# Substitutions in an antibody Fv modelled against Acidilobus Rpo8

The target is the DNA-directed RNA polymerase subunit Rpo8 from Acidilobus, modelled with this sequence: MVSLSLEVKDVQPSKLEGVKIARAEGQSETVTFDVIESIYTVNSGDKIEIVIDESKPNDLDSFEFCGHGYLAADESKGFTLLSLWGILFKFAPPLGLKADTKYYLCMRRVKG

The starting binder is an antibody Fv with these heavy (HC) and light (LC) variable domains: VH: QVQLQESGPGLVKPSQTLSLTCSFSGFFSKHIFPGLGWIRQPSGKGLEWLAYIDDFDDIEYNPSLKSRLTISKDTSKNQVSLKITSVTAADTAVYFCARWDVFGRSYWGQGTLVTVSS VL: DIQMTQSTSSLSASVGDRVTITCRASQRIGKYLAWYQQKPGKAVKLLIYYSSNLHSGVPSRFSGSGSGTDYTLTISSLQQEDFATYFCQQHLDFPLTFGQGTKLEIK

A model of the two together, with the target as the first chain:
């Protein structure tokens, strides 16, 4: 299980209608991820928690978003890229995940 | 607006390979509806998911049928294809293609009937 | 694999009735449940996604609720055009799975 506490630093439009790209930072981590605006939003200054585990979380309903997916790229490239039905989460530095394993990635906003 | 249209052979003989094509047009976004998949429905019966491919080449198959299924895409033609080998009468169904997002929004084609008969 | 069960295969009701259709998942699926309507010989129509979100163009008499493992589709005042078969589907995990359907018939 990987658990990251992060703050959203930037939310930028993308070339695709209805999709924005968010960047969040923790103590030593950066994550860039897709935001599907018709479903949820994030804003600069929001505190978020991201949990990544092979097992489905017991508290699934406490998360605003969960997806089950795969590493879309080899971590030797210097980052972890998870694809959740095509929704991308890119982490730097790499998280140390196994390439042939499915992971649940869950995200929620938290009171900071 | 996304439009999906299935194309298939209509009639296939037992033991042959069934080939289906899904063509899509209109506004297309990899980040809004990244997945493409196939679902079938035998007459008077429920829906059975068969296969999924996303715009990042992640592929999933129904495990009960995996040995007989091949999904592929041709991005230059905006097409996704499904092959089912060694068909029997049990493969007679209406075949739908659909696009989904992770939140369960979807667009479905109208379906194409395939009958497996000698 | 996550099995979806609709315990009622057929339900009879009259125009104006409040109708509830239920669906149970074999594992927790949170909000990752959709409801579909299908009339005989017709395409599948999305009604509800993400457990409770009404799809564009769907009348407000339809509503979905539930999280965890137990879900309901409610039609608050049944109309003539609502007689159809209703399927639930989970979209949390592969393989994607559907309930077997509940046929809503005229009483």
């Amino acid at each position: 299980m990987v658990s990251l506490s992060l703050e959203v630093k930037d939310v930028q439009p993308s070339k695709l209608e209805g999709v924005k790209i968010a960047r969040a930072e923790g103590q030593s981590e950066t994550v860039t991820f897709d935001v599907i605006e018709s479903i949820y939003t994030v804003n600069s200054g929001d505190k978020i928690e991201i949990v990544i585990d092979e097992s489905k979380p017991n508290d699934l309903d406490s998360f605003e978003f969960c997806g089950h997916g795969y590493l879309a790229a080899d971590e030797s490239k210097g980052f972890t890229l998870l694809s959740l039905w095509g929704i991308l989460f890119k982490f730097a530095p790499p998280l140390g995940l196994k390439a042939d394993t499915k992971y649940y990635l869950c995200m929620r906003r938290v009171k900071g | 607006q996304v439009q999906l249209q299935e194309s298939g052979p209509g009639l296939v003989k037992p033991s042959q390979t069934l080939s289906l094509t899904c063509s899509f047009s209109g506004f297309f976004s990899k980040h809004i509806f990244p997945g493409l998949g196939w679902i079938r429905q035998p007459s008077g019966k429920g829906l059975e998911w068969l296969a999924y491919i996303d715009d990042f080449d992640d592929i999933e198959y129904n495990p009960s049928l995996k040995s007989r299924l091949t999904i592929s895409k041709d991005t230059s033609k905006n097409q996704v294809s499904l092959k089912i080998t060694s068909v029997t009468a049990a493969d007679t169904a209406v075949y739908f293609c659909a696009r989904w997002d992770v939140f369960g929004r979807s667009y479905w084609g109208q379906g194409t009937l395939v009958t497996v008969s000698s | 694999d996550i099995q979806m069960t609709q315990s009622t295969s057929s339900l009879s009701a009259s125009v104006g009735d409040r109708v509830t259709i239920t669906c149970r998942a074999s594992q927790r699926i949170g909000k990752y449940l959709a409801w579909y309507q299908q009339k005989p010989g017709k395409a599948v129509k999305l009604l509800i996604y993400y457990s409770s979100n009404l799809h564009s163009g769907v009348p407000s008499r339809f509503s979905g609720s539930g999280s965890g493992t137990d879900y309901t589709l409610t039609i608050s005042s049944l109309q003539q055009e609502d007689f159809a078969t209703y399927f639930c589907q989970q979209h949390l995990d592969f393989p994607l799975t559907f309930g077997q359907g509940t046929k809503l018939e005229i009483k």

The site is a surface of target strands, bordered by loops and a helical segment bearing Leu60 and Asp61. In the starting complex, target Trp85 is surrounded by HC Pro34, Tyr52, Trp100 and Val102 and by LC Phe94 and Leu96. Salt bridges join HC Glu60 to target Lys102 and LC Arg28 to target Asp61, while LC Asp93 hydrogen-bonds to target His68 and Tyr104.

All structures and effects described here are computed predictions, plausible but untested by experiment. Binder residues are labelled HC or LC and numbered sequentially along each chain. Each variant is compared with the template, the best design up to that point, from which it is made.

## HC Pro34 to Ala

Predicted affinity for the target after HC Pro34 to Ala is essentially unchanged. The proline, in CDR-H1, rests against target Trp85 and Gly86, whereas alanine only grazes Trp85. Elsewhere, HC Phe56 gains contact with target Ser83. The proline's packing may be dispensable, or its loss may be offset. The starting design remains the template.

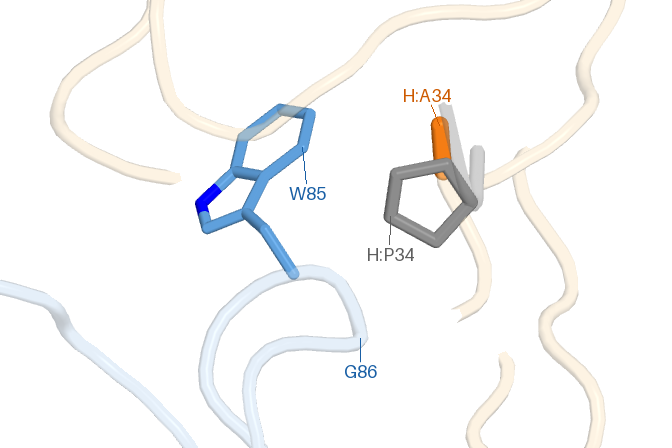
HC Pro34 to Ala beside target Trp85 and Gly86, with the old side chain in gray, the new one in orange and target residues in blue. Only one of the repeated predictions is pictured each time, with dashes for its possible hydrogen bonds; the text follows the consensus of the predictions, so the two can differ.

## HC Ser29 to Glu

Consider HC Ser29 to Glu, which makes no appreciable difference to modelled binding. The longer side chain turns a glancing contact between CDR-H1 and target Leu16 into closer packing. Leucine offers the carboxylate no polar partner, which may limit the value of this contact. Serine is retained.

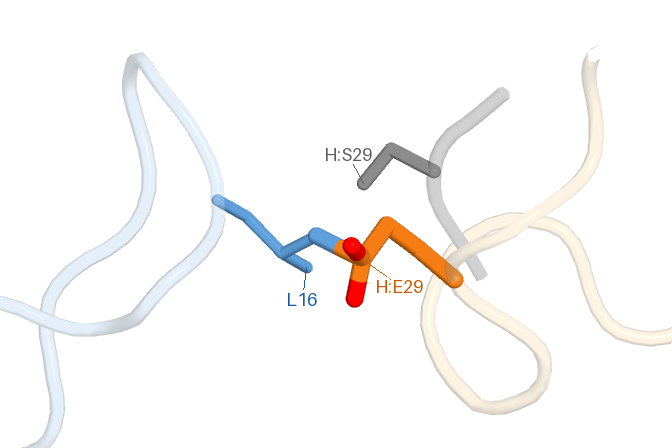
HC Ser29 to Glu, with target Leu16.

## LC Arg28 to Phe

With LC Arg28 to Phe, predicted binding moves downward. This CDR-L1 arginine forms a salt bridge with target Asp61, whereas phenylalanine lies against Leu60 and Asp61. A bulky aromatic ring may be a poor neighbour for the acidic side chain, although its fit cannot be separated here from the loss of charge. The template keeps arginine.

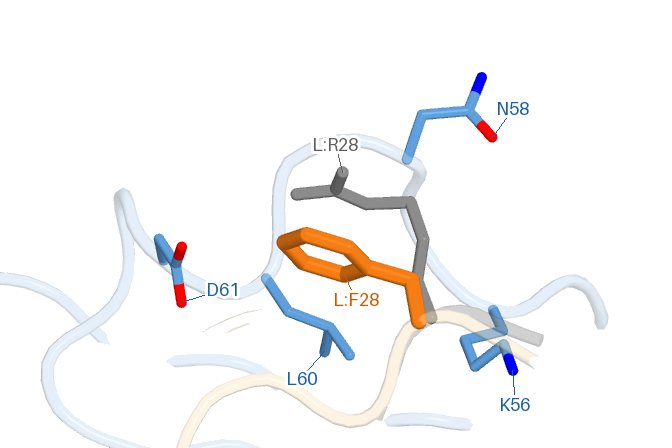
LC Arg28 to Phe, with target Lys56, Asn58, Leu60 and Asp61.

## HC Ile32 to Leu

As far as predicted binding goes, HC Ile32 to Leu is neutral. Isoleucine in CDR-H1 contacts target Val19, and leucine reaches both Val19 and Leu16. The two isomers appear to serve this hydrophobic patch about equally well, and the substitution is not carried forward.

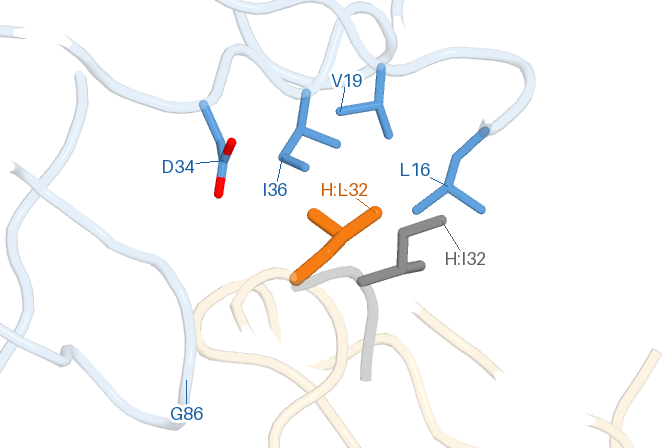
HC Ile32 to Leu, with the old binder laid onto the new pose near target Leu16, Val19, Asp34, Ile36 and Gly86.

## LC Leu92 to Ile

Computed affinity after LC Leu92 to Ile stays about the same. Leucine in CDR-L3 leans on target Lys56, while isoleucine brushes Lys56, Cys66, His68 and Tyr104 without settling against any of them. Moving the branch point seems to trade close packing for diffuse contact, and the template is unaltered.

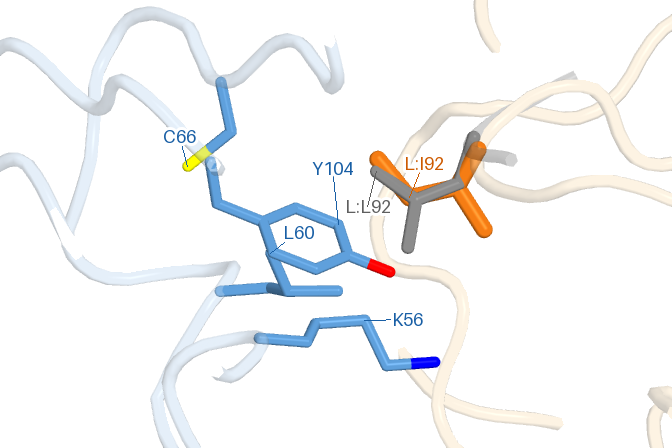
LC Leu92 to Ile, with target Lys56, Leu60, Cys66 and Tyr104.

## HC Asp58 to His

The next variant carries HC Asp58 to His, which greatly helps predicted binding. Aspartate in CDR-H2 scarcely reaches target Tyr70, but histidine packs against it. An imidazole ring plausibly suits this aromatic strand residue better than a small carboxylate, which is costly to remove from water.

The interface also shifts elsewhere. HC Ser29 gains packing with target Leu16, while packing is lost between HC Tyr52 and target Trp85, HC Val102 and target Phe65, and LC Leu92 and target Lys56. This variant becomes the template.

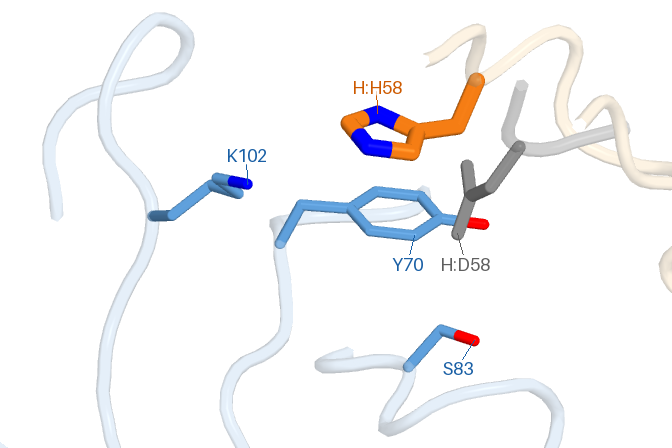
HC Asp58 to His, with target Tyr70, Ser83 and Lys102.

## HC Phe103 to Asn and LC Leu92 to Phe

When HC Phe103 to Asn is combined with LC Leu92 to Phe, predicted binding moves upward. In CDR-H3, phenylalanine contacts target Ile36, Ile39 and Phe65; asparagine retains the Ile36 contact and adds a hydrogen bond to the loop residue Ser38. At LC position 92, leucine's marginal contacts give way to an aromatic ring packed against target Lys56, Leu60, Cys66 and Tyr104.

HC Val102 also gains packing with target Ile36 and Gly86, as does LC Arg28 with target Asp61. Packing is lost between HC Ser29 and target Leu16 and between LC Tyr32 and target Cys66, along with the hydrogen bond from LC Tyr50 to the backbone of target Glu64. The new polar contact, the fuller packing or both could explain the gain. Both substitutions enter the template.

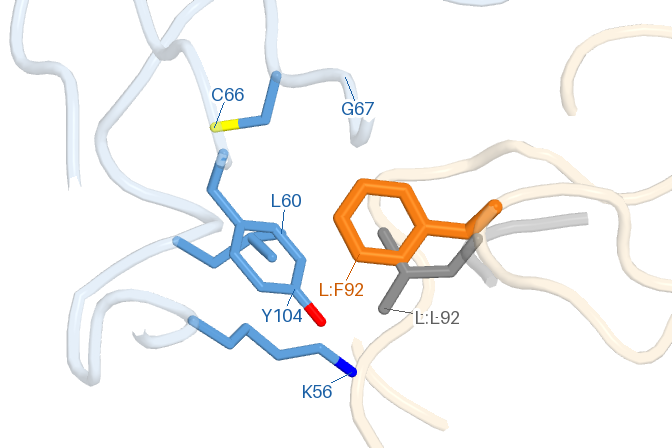
LC Leu92 to Phe, with target Lys56, Leu60, Cys66, Gly67 and Tyr104.

## HC His58 to Asn

Predicted affinity after HC His58 to Asn is reduced. Asparagine still lies against target Tyr70, but that tyrosine now hydrogen-bonds to HC Glu60 instead of HC Asp54. An uncharged residue touching Tyr70 therefore seems insufficient, and histidine's advantage may come from its ring or from the hydrogen-bond arrangement it supports. Histidine stays.

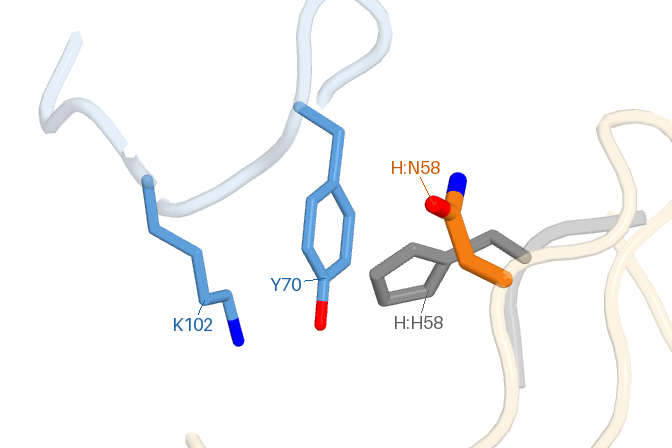
HC His58 to Asn, with target Tyr70 and Lys102.

## HC Val102 to Ala and LC Arg28 to Leu

In terms of modelled binding, HC Val102 to Ala together with LC Arg28 to Leu is neutral. Alanine in CDR-H3 keeps valine's contact with target Ile36 but gives up Gly86 and Ile87. Leucine preserves the backbone hydrogen bond to target Lys56, while exchanging arginine's packing and salt bridge with Asp61 for contact with Leu60. LC Gly68 gains a backbone hydrogen bond to target Asp61, and LC Tyr32 loses its bond to the backbone of target Cys66.

The salt bridge thus appears replaceable in this setting, although the substitutions could have offsetting effects. Neither is adopted.

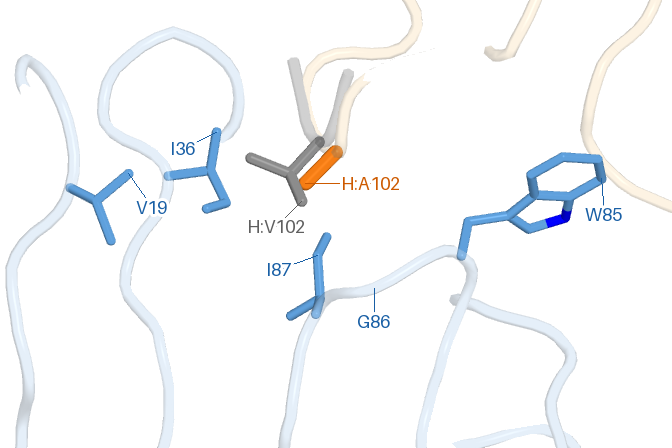
HC Val102 to Ala, with target Val19, Ile36, Trp85, Gly86 and Ile87.

## LC His91 to Lys

With LC His91 to Lys, predicted binding shows no clear movement. Both CDR-L3 side chains rest against target Trp85, and the lysine variant adds a backbone hydrogen bond to it. The bond from LC Tyr32 to the backbone of target Cys66 disappears, so the changes may balance. The template retains histidine.

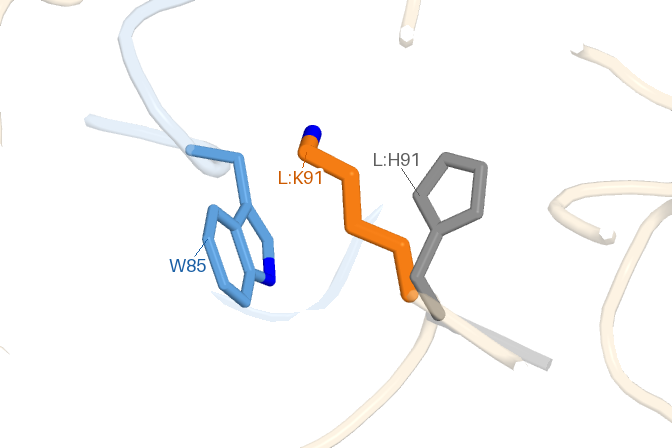
LC His91 to Lys, with target Trp85.

## HC Ile59 to Lys and HC Asn103 to Lys

Expected affinity after HC Ile59 to Lys and HC Asn103 to Lys is about the same. HC position 59, in CDR-H2, makes no persistent target contact with either residue. At HC position 103, asparagine's packing with target Ile36 and hydrogen bond to Ser38 give way to faint contacts with Glu17, Gly18, Ile36 and Ser38. LC Tyr32 again loses its bond to target Cys66. The result suggests that the Ser38 hydrogen bond is not essential, and the template stands.

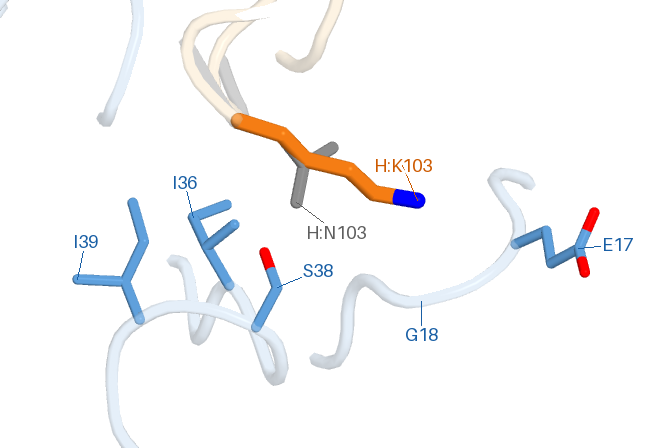
HC Asn103 to Lys, with target Glu17, Gly18, Ile36, Ser38 and Ile39.

## HC Phe33 to Leu

Next comes HC Phe33 to Leu, which leaves computed binding much as it is. The CDR-H1 phenylalanine only skims target Gly86, and leucine has no lasting contact with the target, so there is probably little interaction to lose. Phenylalanine is kept.

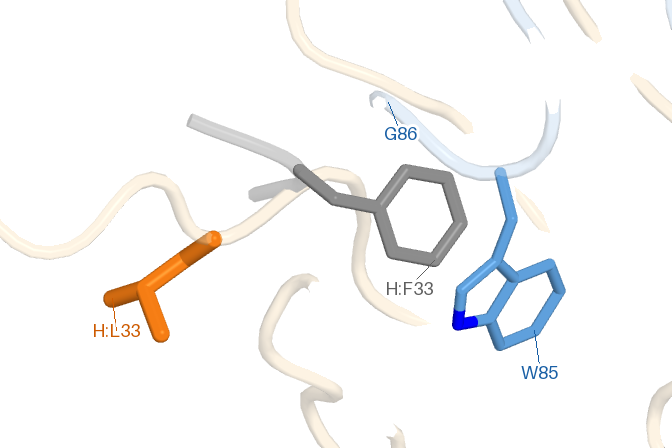
HC Phe33 to Leu, with target Trp85 and Gly86.

## HC Ile32 to Gly

HC Ile32 to Gly shifts predicted binding in neither direction. In the current template isoleucine sits against target Leu16, which glycine hardly reaches. Together with the earlier leucine variant, this suggests that packing from this position contributes little. The substitution is set aside.

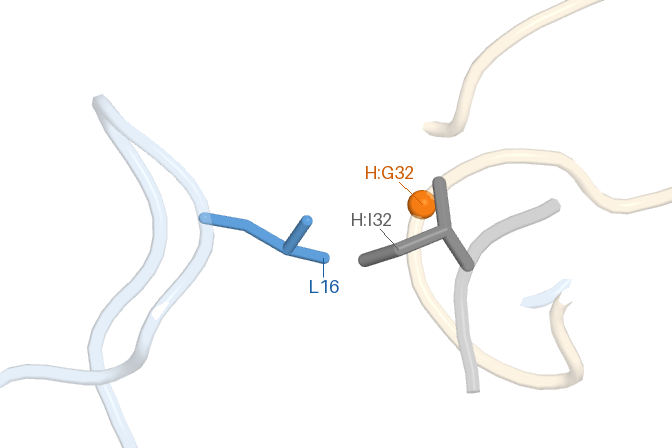
HC Ile32 to Gly, with target Leu16.

## HC Phe56 to Leu and LC Gly30 to Phe

For predicted binding, HC Phe56 to Leu paired with LC Gly30 to Phe is detrimental. The CDR-H2 phenylalanine covers target Ala72 and Leu88, whereas leucine merely brushes Tyr70 and Ala72. In CDR-L1, glycine's slight contact with target Leu60 and Asp61 is replaced by a ring against Leu60 and Cys66. Target Lys56 loses its backbone hydrogen bond with LC Arg28 and its packing with LC Phe92, and HC Asn103 no longer bonds to target Ser38.

Lost hydrophobic contact at HC position 56 and crowding near LC Phe92 are both plausible causes. Neither substitution is retained.

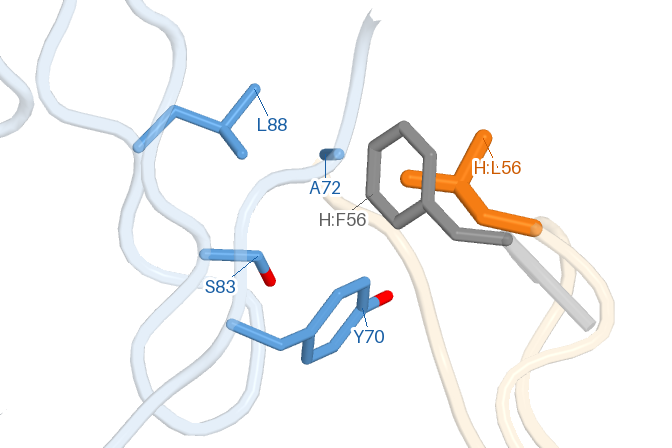
HC Phe56 to Leu, with target Tyr70, Ala72, Ser83 and Leu88.

## HC Phe56 to Gln and LC Phe92 to Trp

Modelled affinity after HC Phe56 to Gln and LC Phe92 to Trp is sharply reduced. Glutamine gives up the packing with target Ala72 and Leu88 and only grazes Tyr70 and Ala72. Tryptophan keeps contact with target Lys56, Cys66 and Tyr104 but exchanges Leu60 for Gly67.

Both variants lacking HC Phe56 fare worse, which suggests that its ring matters. Each carries a second substitution, however, and the bulk of tryptophan may also contribute here. The template is unchanged.

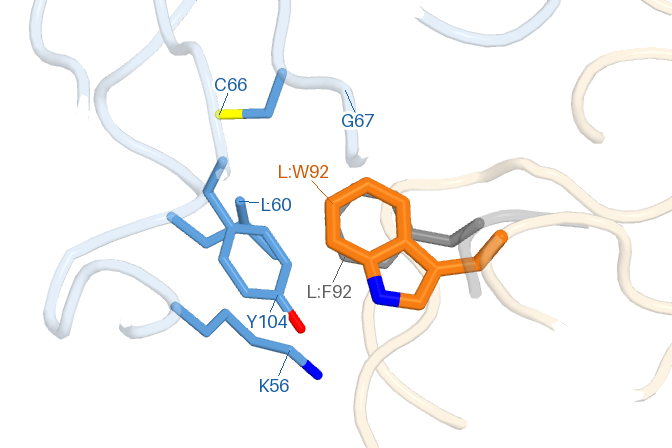
LC Phe92 to Trp, with target Lys56, Leu60, Cys66, Gly67 and Tyr104.

## LC Tyr32 to His

Consider now LC Tyr32 to His, which helps predicted binding. Both CDR-L1 residues hydrogen-bond to the backbone of target Cys66. Elsewhere, LC Phe92 gains contact with target Gly67, and HC Ile32 loses its packing with target Leu16. The smaller ring may give LC Phe92 room to settle, but the contacts do not clearly explain the gain. This variant becomes the template.

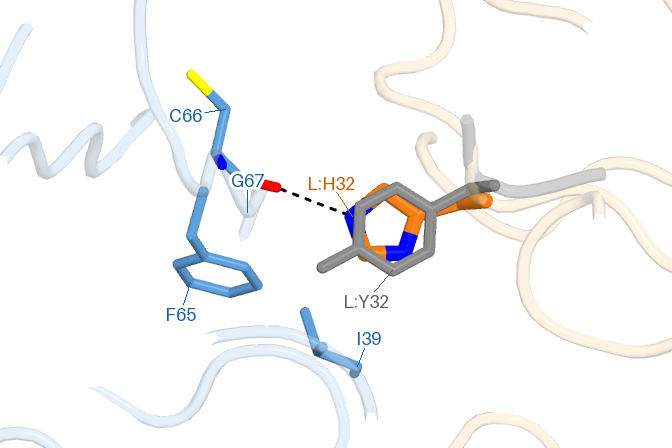
LC Tyr32 to His, with target Ile39, Phe65, Cys66 and Gly67.

## The resulting design

The best design combines HC Asp58 to His, HC Phe103 to Asn, LC Tyr32 to His and LC Leu92 to Phe. It is predicted to bind far better than the starting Fv, and its interface is modelled with confidence.

Its sequence is: VH: QVQLQESGPGLVKPSQTLSLTCSFSGFFSKHIFPGLGWIRQPSGKGLEWLAYIDDFDHIEYNPSLKSRLTISKDTSKNQVSLKITSVTAADTAVYFCARWDVNGRSYWGQGTLVTVSS VL: DIQMTQSTSSLSASVGDRVTITCRASQRIGKHLAWYQQKPGKAVKLLIYYSSNLHSGVPSRFSGSGSGTDYTLTISSLQQEDFATYFCQQHFDFPLTFGQGTKLEIK

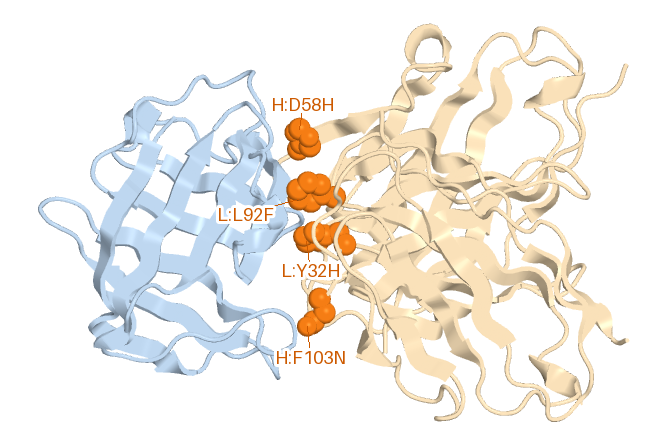
The whole final complex, with the target in pale blue, the binder in pale orange and side chains that differ from the start as orange spheres.

## What Rpo8 asks of a binder

The predictions favor suitably sized rings against the target's strands. The clearest case is histidine at HC position 58, which meets target Tyr70 and is preferred to both aspartate and asparagine. Histidine is also preferred to tyrosine at LC position 32, beside the backbone of target Cys66. Phenylalanine appears suited to LC position 92, among target Lys56, Leu60, Cys66, Gly67 and Tyr104, and to HC position 56, over target Ala72 and Leu88, although both inferences rest on paired substitutions.

The favored design encloses target Trp85 with HC Pro34, Tyr52 and Trp100 and LC His91, Phe94 and Leu96, a largely aromatic and nonpolar group. Acidic side chains supply polar contacts: HC Asp54 with target Tyr70, HC Glu60 with target Lys102, and LC Asp93 with target Lys56, His68 and Tyr104. These acids are never substituted, so their individual value is unknown. HC position 103 accommodates a polar residue near target Ser38, while the substitutions tried in CDR-H1 make little predicted difference.

The predictions argue against phenylalanine at LC position 28. With less certainty about the individual causes, they also discourage smaller or polar residues at HC position 56, a bulky ring at LC position 30 and tryptophan at LC position 92.